Engineer: A histidine sits in a loop of this target, just after a glycine and a serine. What protein is it, and what faces it?

Analyst: It is a type II toxin-antitoxin HicA family toxin from Candidatus Puniceispirillum marinum, facing a helical minibinder of 94 residues. Every structure and outcome here is a model's prediction rather than a measurement.

Engineer: The target sequence is MPARELFRMASSKRTLKVREVIAALEKHGFTQEPAKGSHRKFKKAGHPGHVIVSGKSGSDVIQQTLKSMIAQSGLPDACLYGECDC

The starting binder is SHDFIVEIFKEYLASGGEDEKAEDILLEFFIKQVGDNPNALAAVENILFDDDLSEEEFIELGRRAVAMIAENDPELARVLREIVRLKLEYMRQQ

Computed backbone of the complex, before any changes:
């Protein structure tokens, strides 16, 4: 794999803040619903289940929780990084 | 042993889902146990924290999550089955 593509792949894996994930979900049709505790719930019409978002707005999202939120959302990972043409 | 996490979940349910310390402990535990499997972690997060599932939806989610985990970690699967059972009892009381 050429070094330029490895660099582009690495930069697309930058650490996101919780507020950035929230903004991406909202941009892609998810709306926040009432929740208890410290987690947030997001729902999109026609999408099964919720996206659970944990952590404070300014907190970093670790890779495991980001991949989980991507799986829950059904969005391509690029969409959470603000790199999606959809 | 993973039995302590069942006790944390009981405390979480007794708080009505508002115990933020228990919430963090539960999430951190399952991230460590299944965080390299995004579909398993996603299912677990919804089992623990989604209060809006119907009973039918919750039972199917629990069955699927346990099945994903049981292949490689039968002790964690046993623990998750107990969590699912406890949450189902909680939902039926609401």
């Amino acid at each position: 794999m050429p070094a330029r593509e490895l660099f582009r792949m690495a930069s697309s894996k930058r650490t996101l803040k919780v507020r950035e994930v929230i903004a991406a979900l909202e941009k892609h049709g998810f709306t926040q619903e009432p929740a208890k505790g410290s987690h947030r719930k997001f729902k999109k019409a026609g999408h099964p289940g919720h996206v659970i978002v944990s952590g404070k707005s300014g907190s970093d999202v670790i890779q495991q929780t980001l991949k989980s939120m991507i799986a829950q959302s059904g969005l391509p990972d690029a969409c959470l990084y603000g790199e999606c043409d959809c | 042993s993973h039995d302590f996490i069942v006790e944390i979940f009981k405390e979480y349910l007794a708080s009505g889902g508002e115990d933020e310390k228990a919430e963090d402990i539960l999430l951190e535990f399952f991230i460590k146990q299944v965080g390299d499997n995004p579909n398993a972690l996603a299912a677990v997060e919804n089992i623990l924290f989604d209060d809006d599932l119907s009973e039918e939806e919750f039972i199917e989610l629990g069955r699927r999550a346990v099945a994903m985990i049981a292949e490689n970690d039968p002790e964690l699967a046993r623990v998750l089955r107990e969590i699912v059972r406890l949450k189902l009892e909680y939902m039926r009381q609401q």

The first mutant combines I31→V, L41→W and V66→I. In binder helix 2, I31 packs against target I62 and Q64. In helix 3, L41 meets target Q64 and S68. V66, in helix 4, has no steady contact. Upgrade or downgrade?

Analyst: A large predicted downgrade. No reliable bound arrangement emerges, and the blame cannot be divided among the mutations.

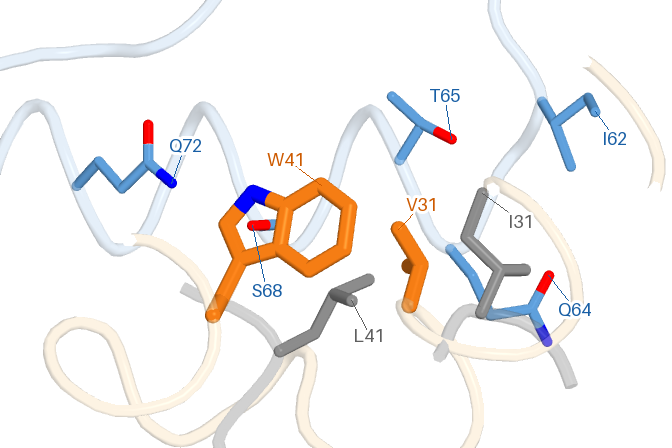
I31→V and L41→W near target I62, Q64, T65 and S68, with old side chains gray, new ones orange and target residues blue. In every panel, a dashed line is a polar contact in that particular model; the text follows the consensus of the predictions, so the two can differ.

Engineer: Next come F4→Y, I31→V and E45→Q. F4, in helix 1, makes no lasting contact, and I31 lies against target I62 and Q64. E45, in helix 3, packs on target I52 and hydrogen-bonds to S68 and Q72. Is the interaction reinforced?

Analyst: Yes, in the prediction, and this becomes the baseline. Q45 keeps the same partners, V31 only grazes the target, and Y4 stays off the interface. This comparison alone cannot assign credit.

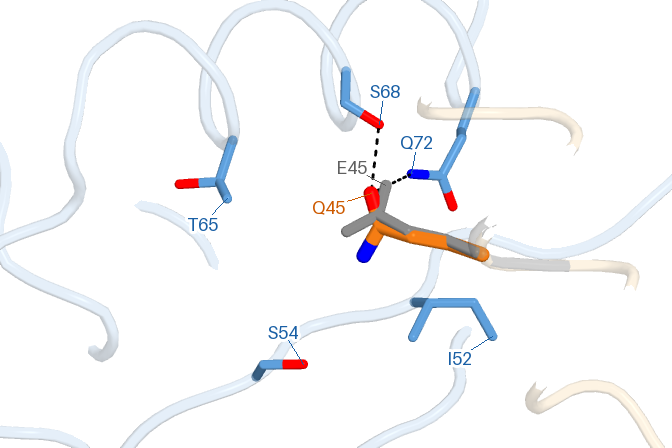
E45→Q beside target I52, S68 and Q72.

Engineer: How would Q45→E alone change the interaction, given that Q45 touches target I52, S68 and Q72?

Analyst: It is predicted to weaken it. Glutamate keeps those partners, though contacts with target K36 and G37 disappear elsewhere. This isolates a preference for glutamine, perhaps because a neutral amide is easier than a charge to bury beside hydrophobic I52.

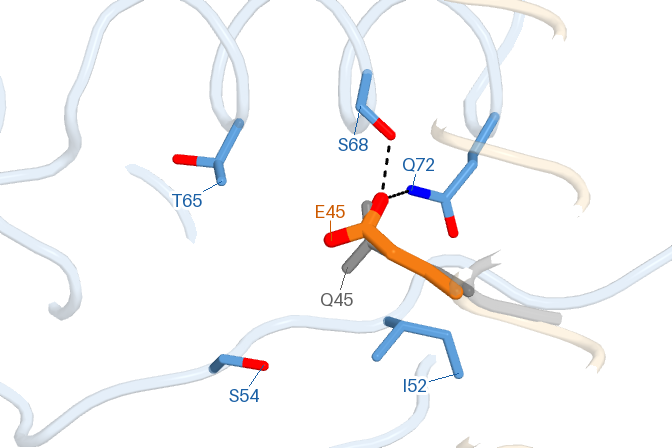
Q45→E beside target I52, S68 and Q72.

Engineer: N46, in helix 3, hydrogen-bonds to target Q72. Does N46→A bind more tightly or more loosely than the baseline?

Analyst: More loosely, by the model. Alanine just brushes target I52, and binder D50 stops packing against target H50. A methyl group cannot replace the hydrogen bond, which probably accounts for some of the loss.

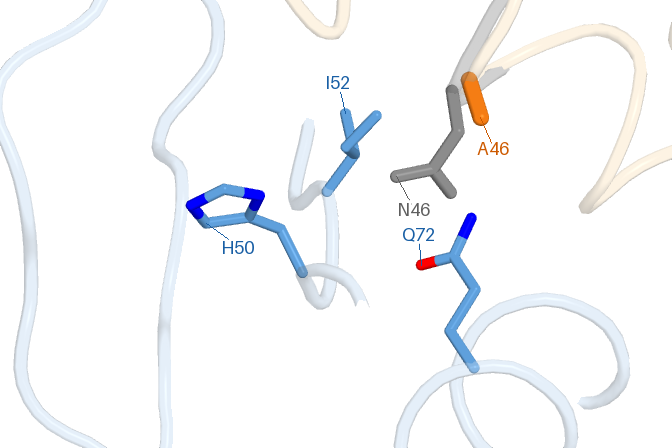
N46→A near target H50, I52 and Q72.

Engineer: L41 rests on target Q64 and S68. Does L41→W by itself improve binding, or is it a liability?

Analyst: It improves predicted binding and joins the baseline. Tryptophan packs on target S68 and hydrogen-bonds to T65, although the binder gives up hydrogen bonds to K36, S68 and Q72 elsewhere. The indole plausibly suits this polar helix by offering both a broad face and an NH donor. The first mutant's result therefore cannot be pinned on tryptophan alone.

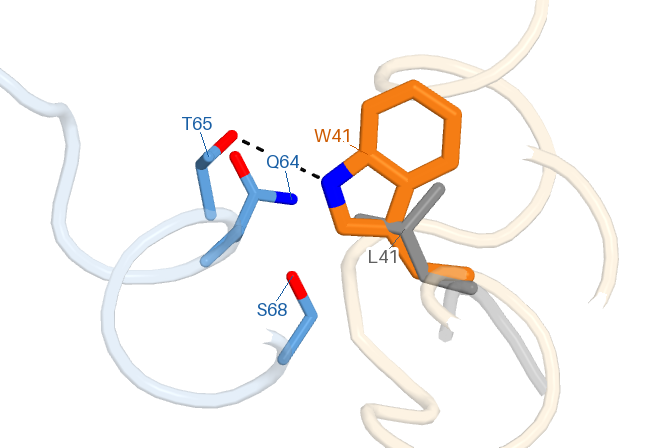
L41→W against target Q64, T65 and S68.

Engineer: With W41 engaging target T65 and S68, does W41→N help or hurt?

Analyst: It hurts badly in the prediction, leaving no credible pose. Asparagine can donate a hydrogen bond too, but presumably lacks the reach and packing surface needed here.

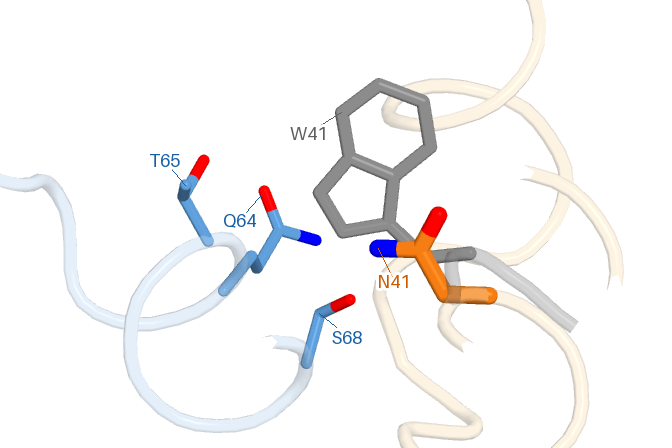
W41→N near target Q64, T65 and S68.

Engineer: Now take A22→L, W41→L and Q45→E. A22, in helix 2, has no steady contact. W41 meets target T65 and S68, and Q45 meets I52 and S68. Is that an upgrade?

Analyst: It is a computed downgrade. L22 finds no partner, L41 returns to target Q64 and S68 without the T65 bond, and E45 adds a bond to Q72. The result fits the single mutations at 41 and 45, though the effect of L22 is unknown.

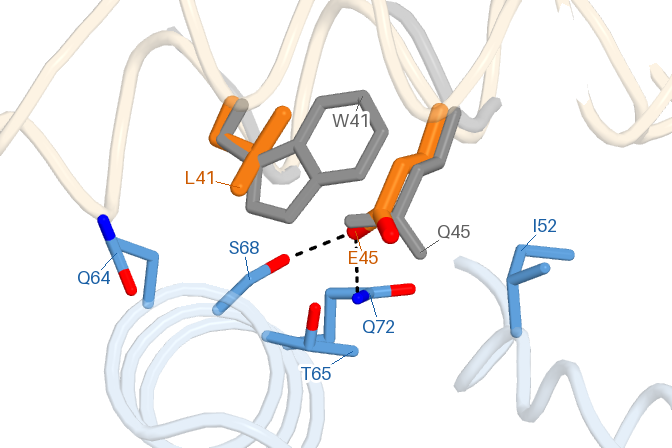
Q45→E and W41→L near target I52, Q64, T65, S68 and Q72.

Engineer: What about E18→D, E23→Q and L27→W? Loop residue E18 skims target K36 and G37. In helix 2, E23 hydrogen-bonds to the backbone and side chains of target S38 and H39, the loop histidine, while L27 grazes S54. Do they reinforce the interaction?

Analyst: No, they likely undermine it. D18 packs on target K36, and W27 spreads across H39, I52, S54 and T65. Q23 bonds to K36 and S38 but no longer to H39. That loss may outweigh the added packing, although no mutation is isolated.

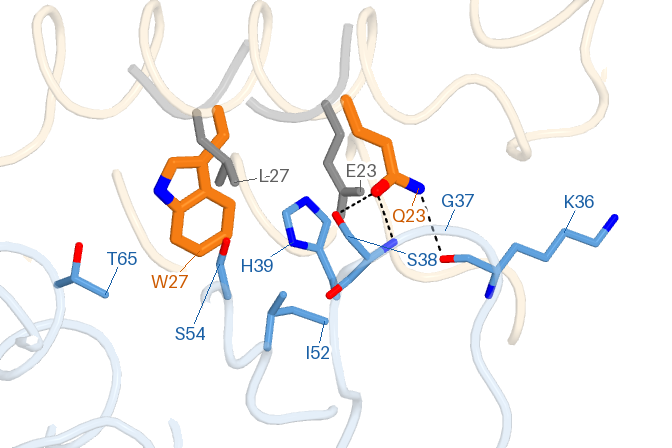
E23→Q and L27→W near target K36, G37, S38, H39, I52 and S54.

Engineer: What would E23→K do, replacing the glutamate that holds target S38 and H39?

Analyst: It would sharply weaken predicted binding, and the model finds no dependable pose. A carboxylate accepts hydrogen bonds from such a loop, whereas lysine's amine only donates them. Positive charge probably also suits this lysine-rich surface poorly.

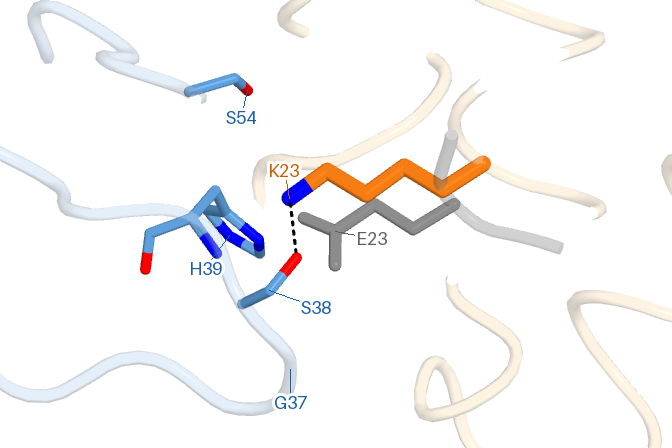
E23→K near target G37, S38 and H39.

Engineer: L53, in the binder loop after helix 3, has no steady target contact. Is L53→Y tighter or looser?

Analyst: Much tighter, as modelled, so it enters the baseline. Tyrosine packs on target H50. Nearby, binder D50 gains packing on target K41 and D52 a salt bridge to K43, while distant E18 bonds to the target's G37 backbone. The ring may seat this acidic loop against the target's strands.

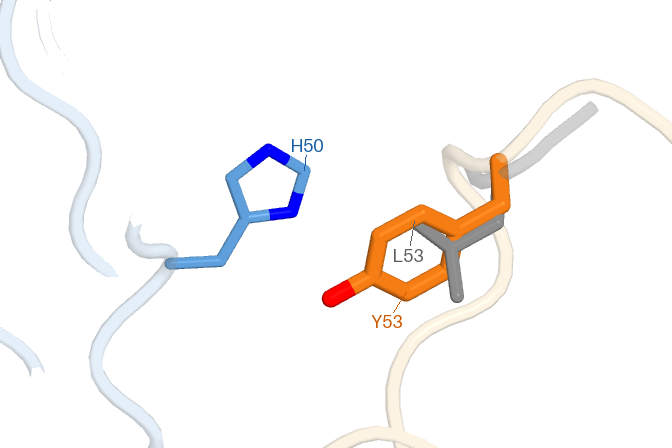
L53→Y beside target H50.

Engineer: L27 now packs against target S54. Is L27→K an improvement or a liability?

Analyst: A serious predicted liability. Lysine still touches S54, but binder E18 loses its bond to target G37 and D50 its packing on K41. The position probably disfavors a charge tucked against the target.

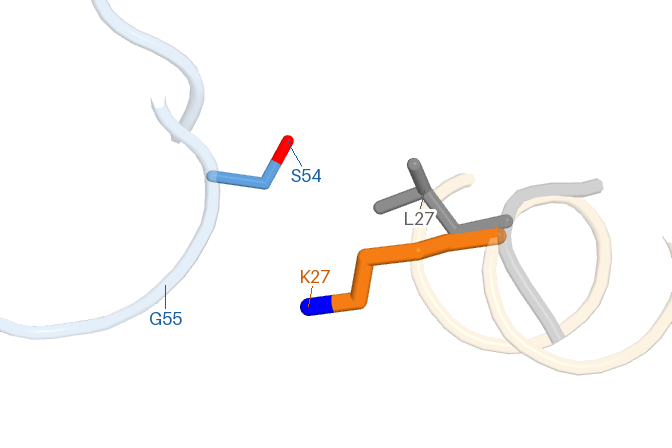
L27→K near target S54 and G55.

Engineer: N46 now hydrogen-bonds to both target Q72 and the H50 backbone. Does N46→S help?

Analyst: It is expected to hurt greatly, with no convincing complex. Serine is polar, but likely too short to bridge those partners. Like alanine, it lacks the amide.

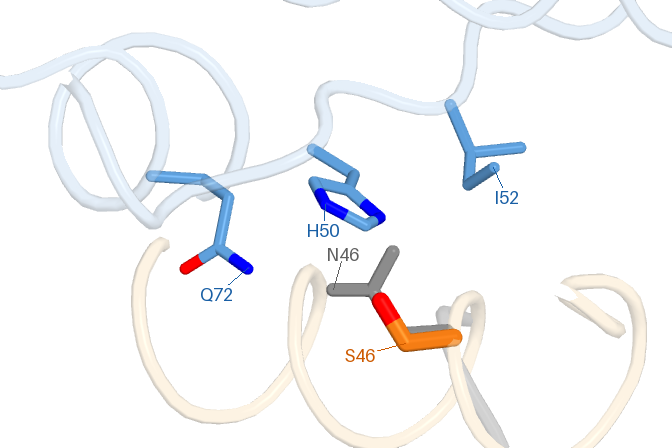
N46→S, laid onto the earlier design's pose, near target H50, I52 and Q72.

Engineer: Consider Q45→M, F49→Y and Y53→L. Q45 touches target I52 and S68, and Y53 touches H50. F49, in helix 3, packs on target H39 and I52, and its backbone bonds to H39. Upgrade or downgrade?

Analyst: A steep downgrade in the model, without a trustworthy pose. Undoing Y53 plausibly contributes, since leucine was already weaker there in the predictions. Neither M45 nor Y49 can be judged separately.

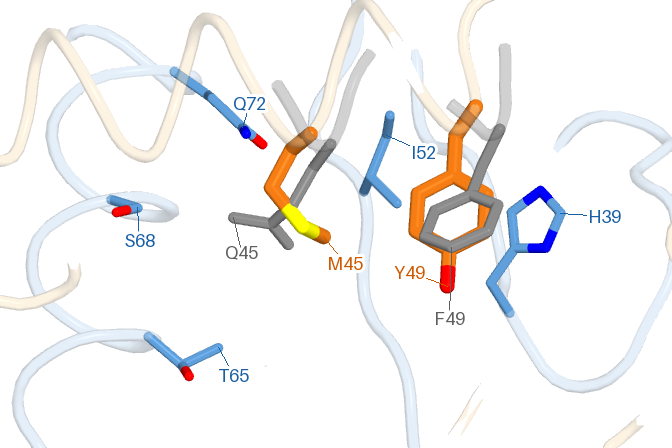
F49→Y and Q45→M near target H39, I52, S68 and Q72.

Engineer: Next are E20→D, N46→Q and D50→T. E20, in helix 2, packs on target S38, and N46 bridges H50 and Q72. Loop residue D50 forms a salt bridge with target K41 and a hydrogen bond with H50. Is the interaction reinforced?

Analyst: No, it is predicted to be badly undermined. Q46 keeps both bonds, but D20 hardly reaches target S38, and T50 only brushes H50 and I52. Binder E18 and E23 also lose contacts. The missing salt bridge is a reasonable suspect, though unproven.

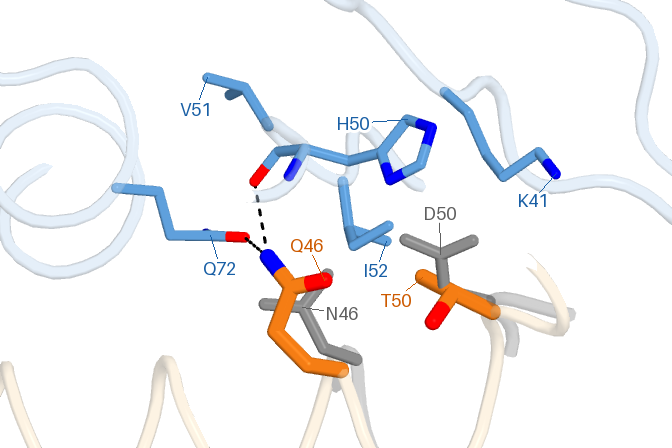
D50→T and N46→Q near target K41, H50, I52 and Q72.

Engineer: How would L27→V change things, with leucine resting on target S54?

Analyst: Modelled binding weakens greatly. Valine makes no steady contact, and binder G17 and E23 lose backbone bonds to target G37 and S38. Taken with lysine, this suggests a need for both reach and nonpolar character, though valine's poorer fit in helices may contribute.

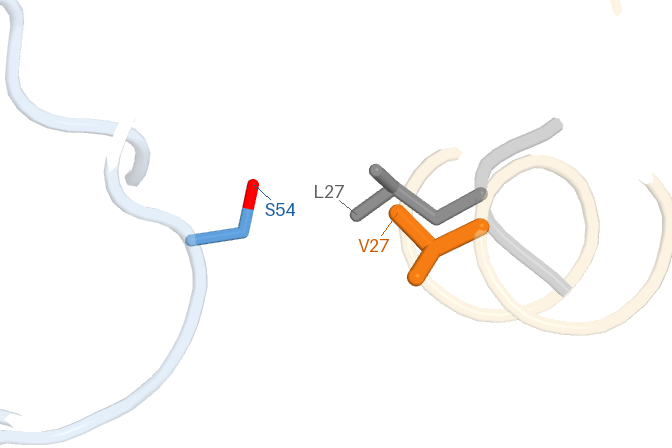
L27→V near target S54.

Engineer: E18 bonds to the target's G37 backbone, E20 packs on S38, and Y53 on H50. Does E18→R with E20→I and Y53→R bind more tightly?

Analyst: Far more loosely, the model predicts. None of the new residues holds a contact. Binder D52 loses its salt bridge to target K43 and sits near the like-charged E33. Trading acids and a ring for arginines and an isoleucine probably mismatches this basic site, but the individual costs are unresolved.

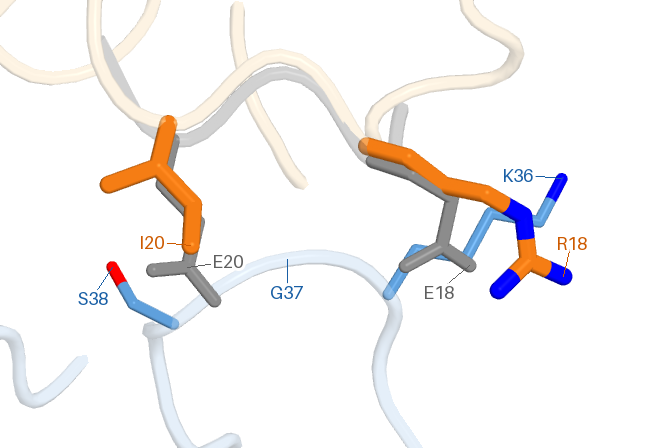
E20→I and E18→R near target K36, G37 and S38.

Engineer: Does Y53→H, at the contact with target H50, improve binding or prove a liability?

Analyst: It is a major predicted liability. Histidine keeps no steady contact, and binder D50 loses its packing on target K41. Being aromatic seems insufficient, and tyrosine's greater size may be what reaches H50.

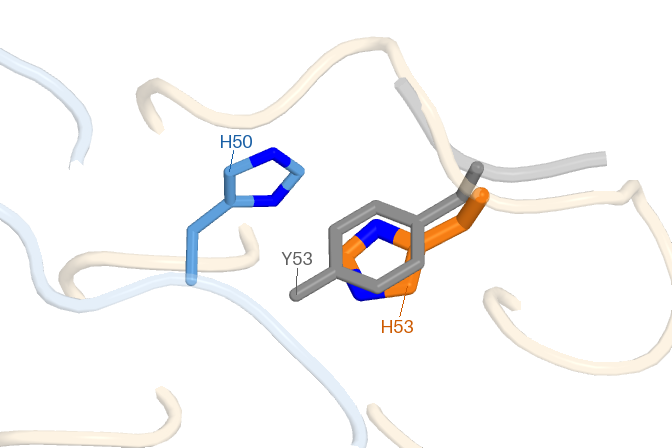
Y53→H near target H50.

Engineer: Which design is best overall?

Analyst: The one carrying F4→Y, I31→V, L41→W, E45→Q and L53→Y. It is predicted to bind far better than the start, with a confidently modelled interface. Its sequence is SHDYIVEIFKEYLASGGEDEKAEDILLEFFVKQVGDNPNAWAAVQNILFDDDYSEEEFIELGRRAVAMIAENDPELARVLREIVRLKLEYMRQQ

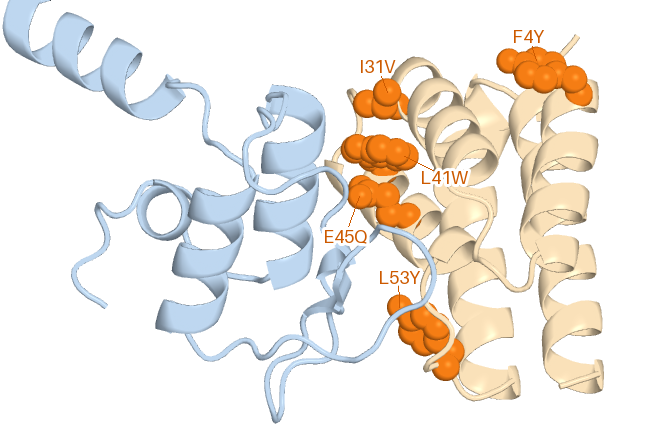
The final complex, with the target pale blue, the binder pale orange and side chains that differ from the start as orange spheres.

Engineer: So what does this target want from a binder?

Analyst: At the target's S38 and H39 loop, the predictions favor a hydrogen-bond acceptor, binder E23, with L27 reaching nearby S54. Along the target helix, they favor a large ring that donates a hydrogen bond, W41, and neutral amides, Q45 and N46, which together engage T65, S68 and Q72. At target H50 they favor Y53. Binder F49 covers target H39 and I52, and the acids D50 and D52 pair with K41 and K43, though none of these is tested alone.

The predictions argue against lysine at binder positions 23 and 27, glutamate at 45, and smaller side chains at 27, 41, 46 and 53. Extra contacts alone are no guarantee, especially when the hydrogen bonds to the histidine loop suffer.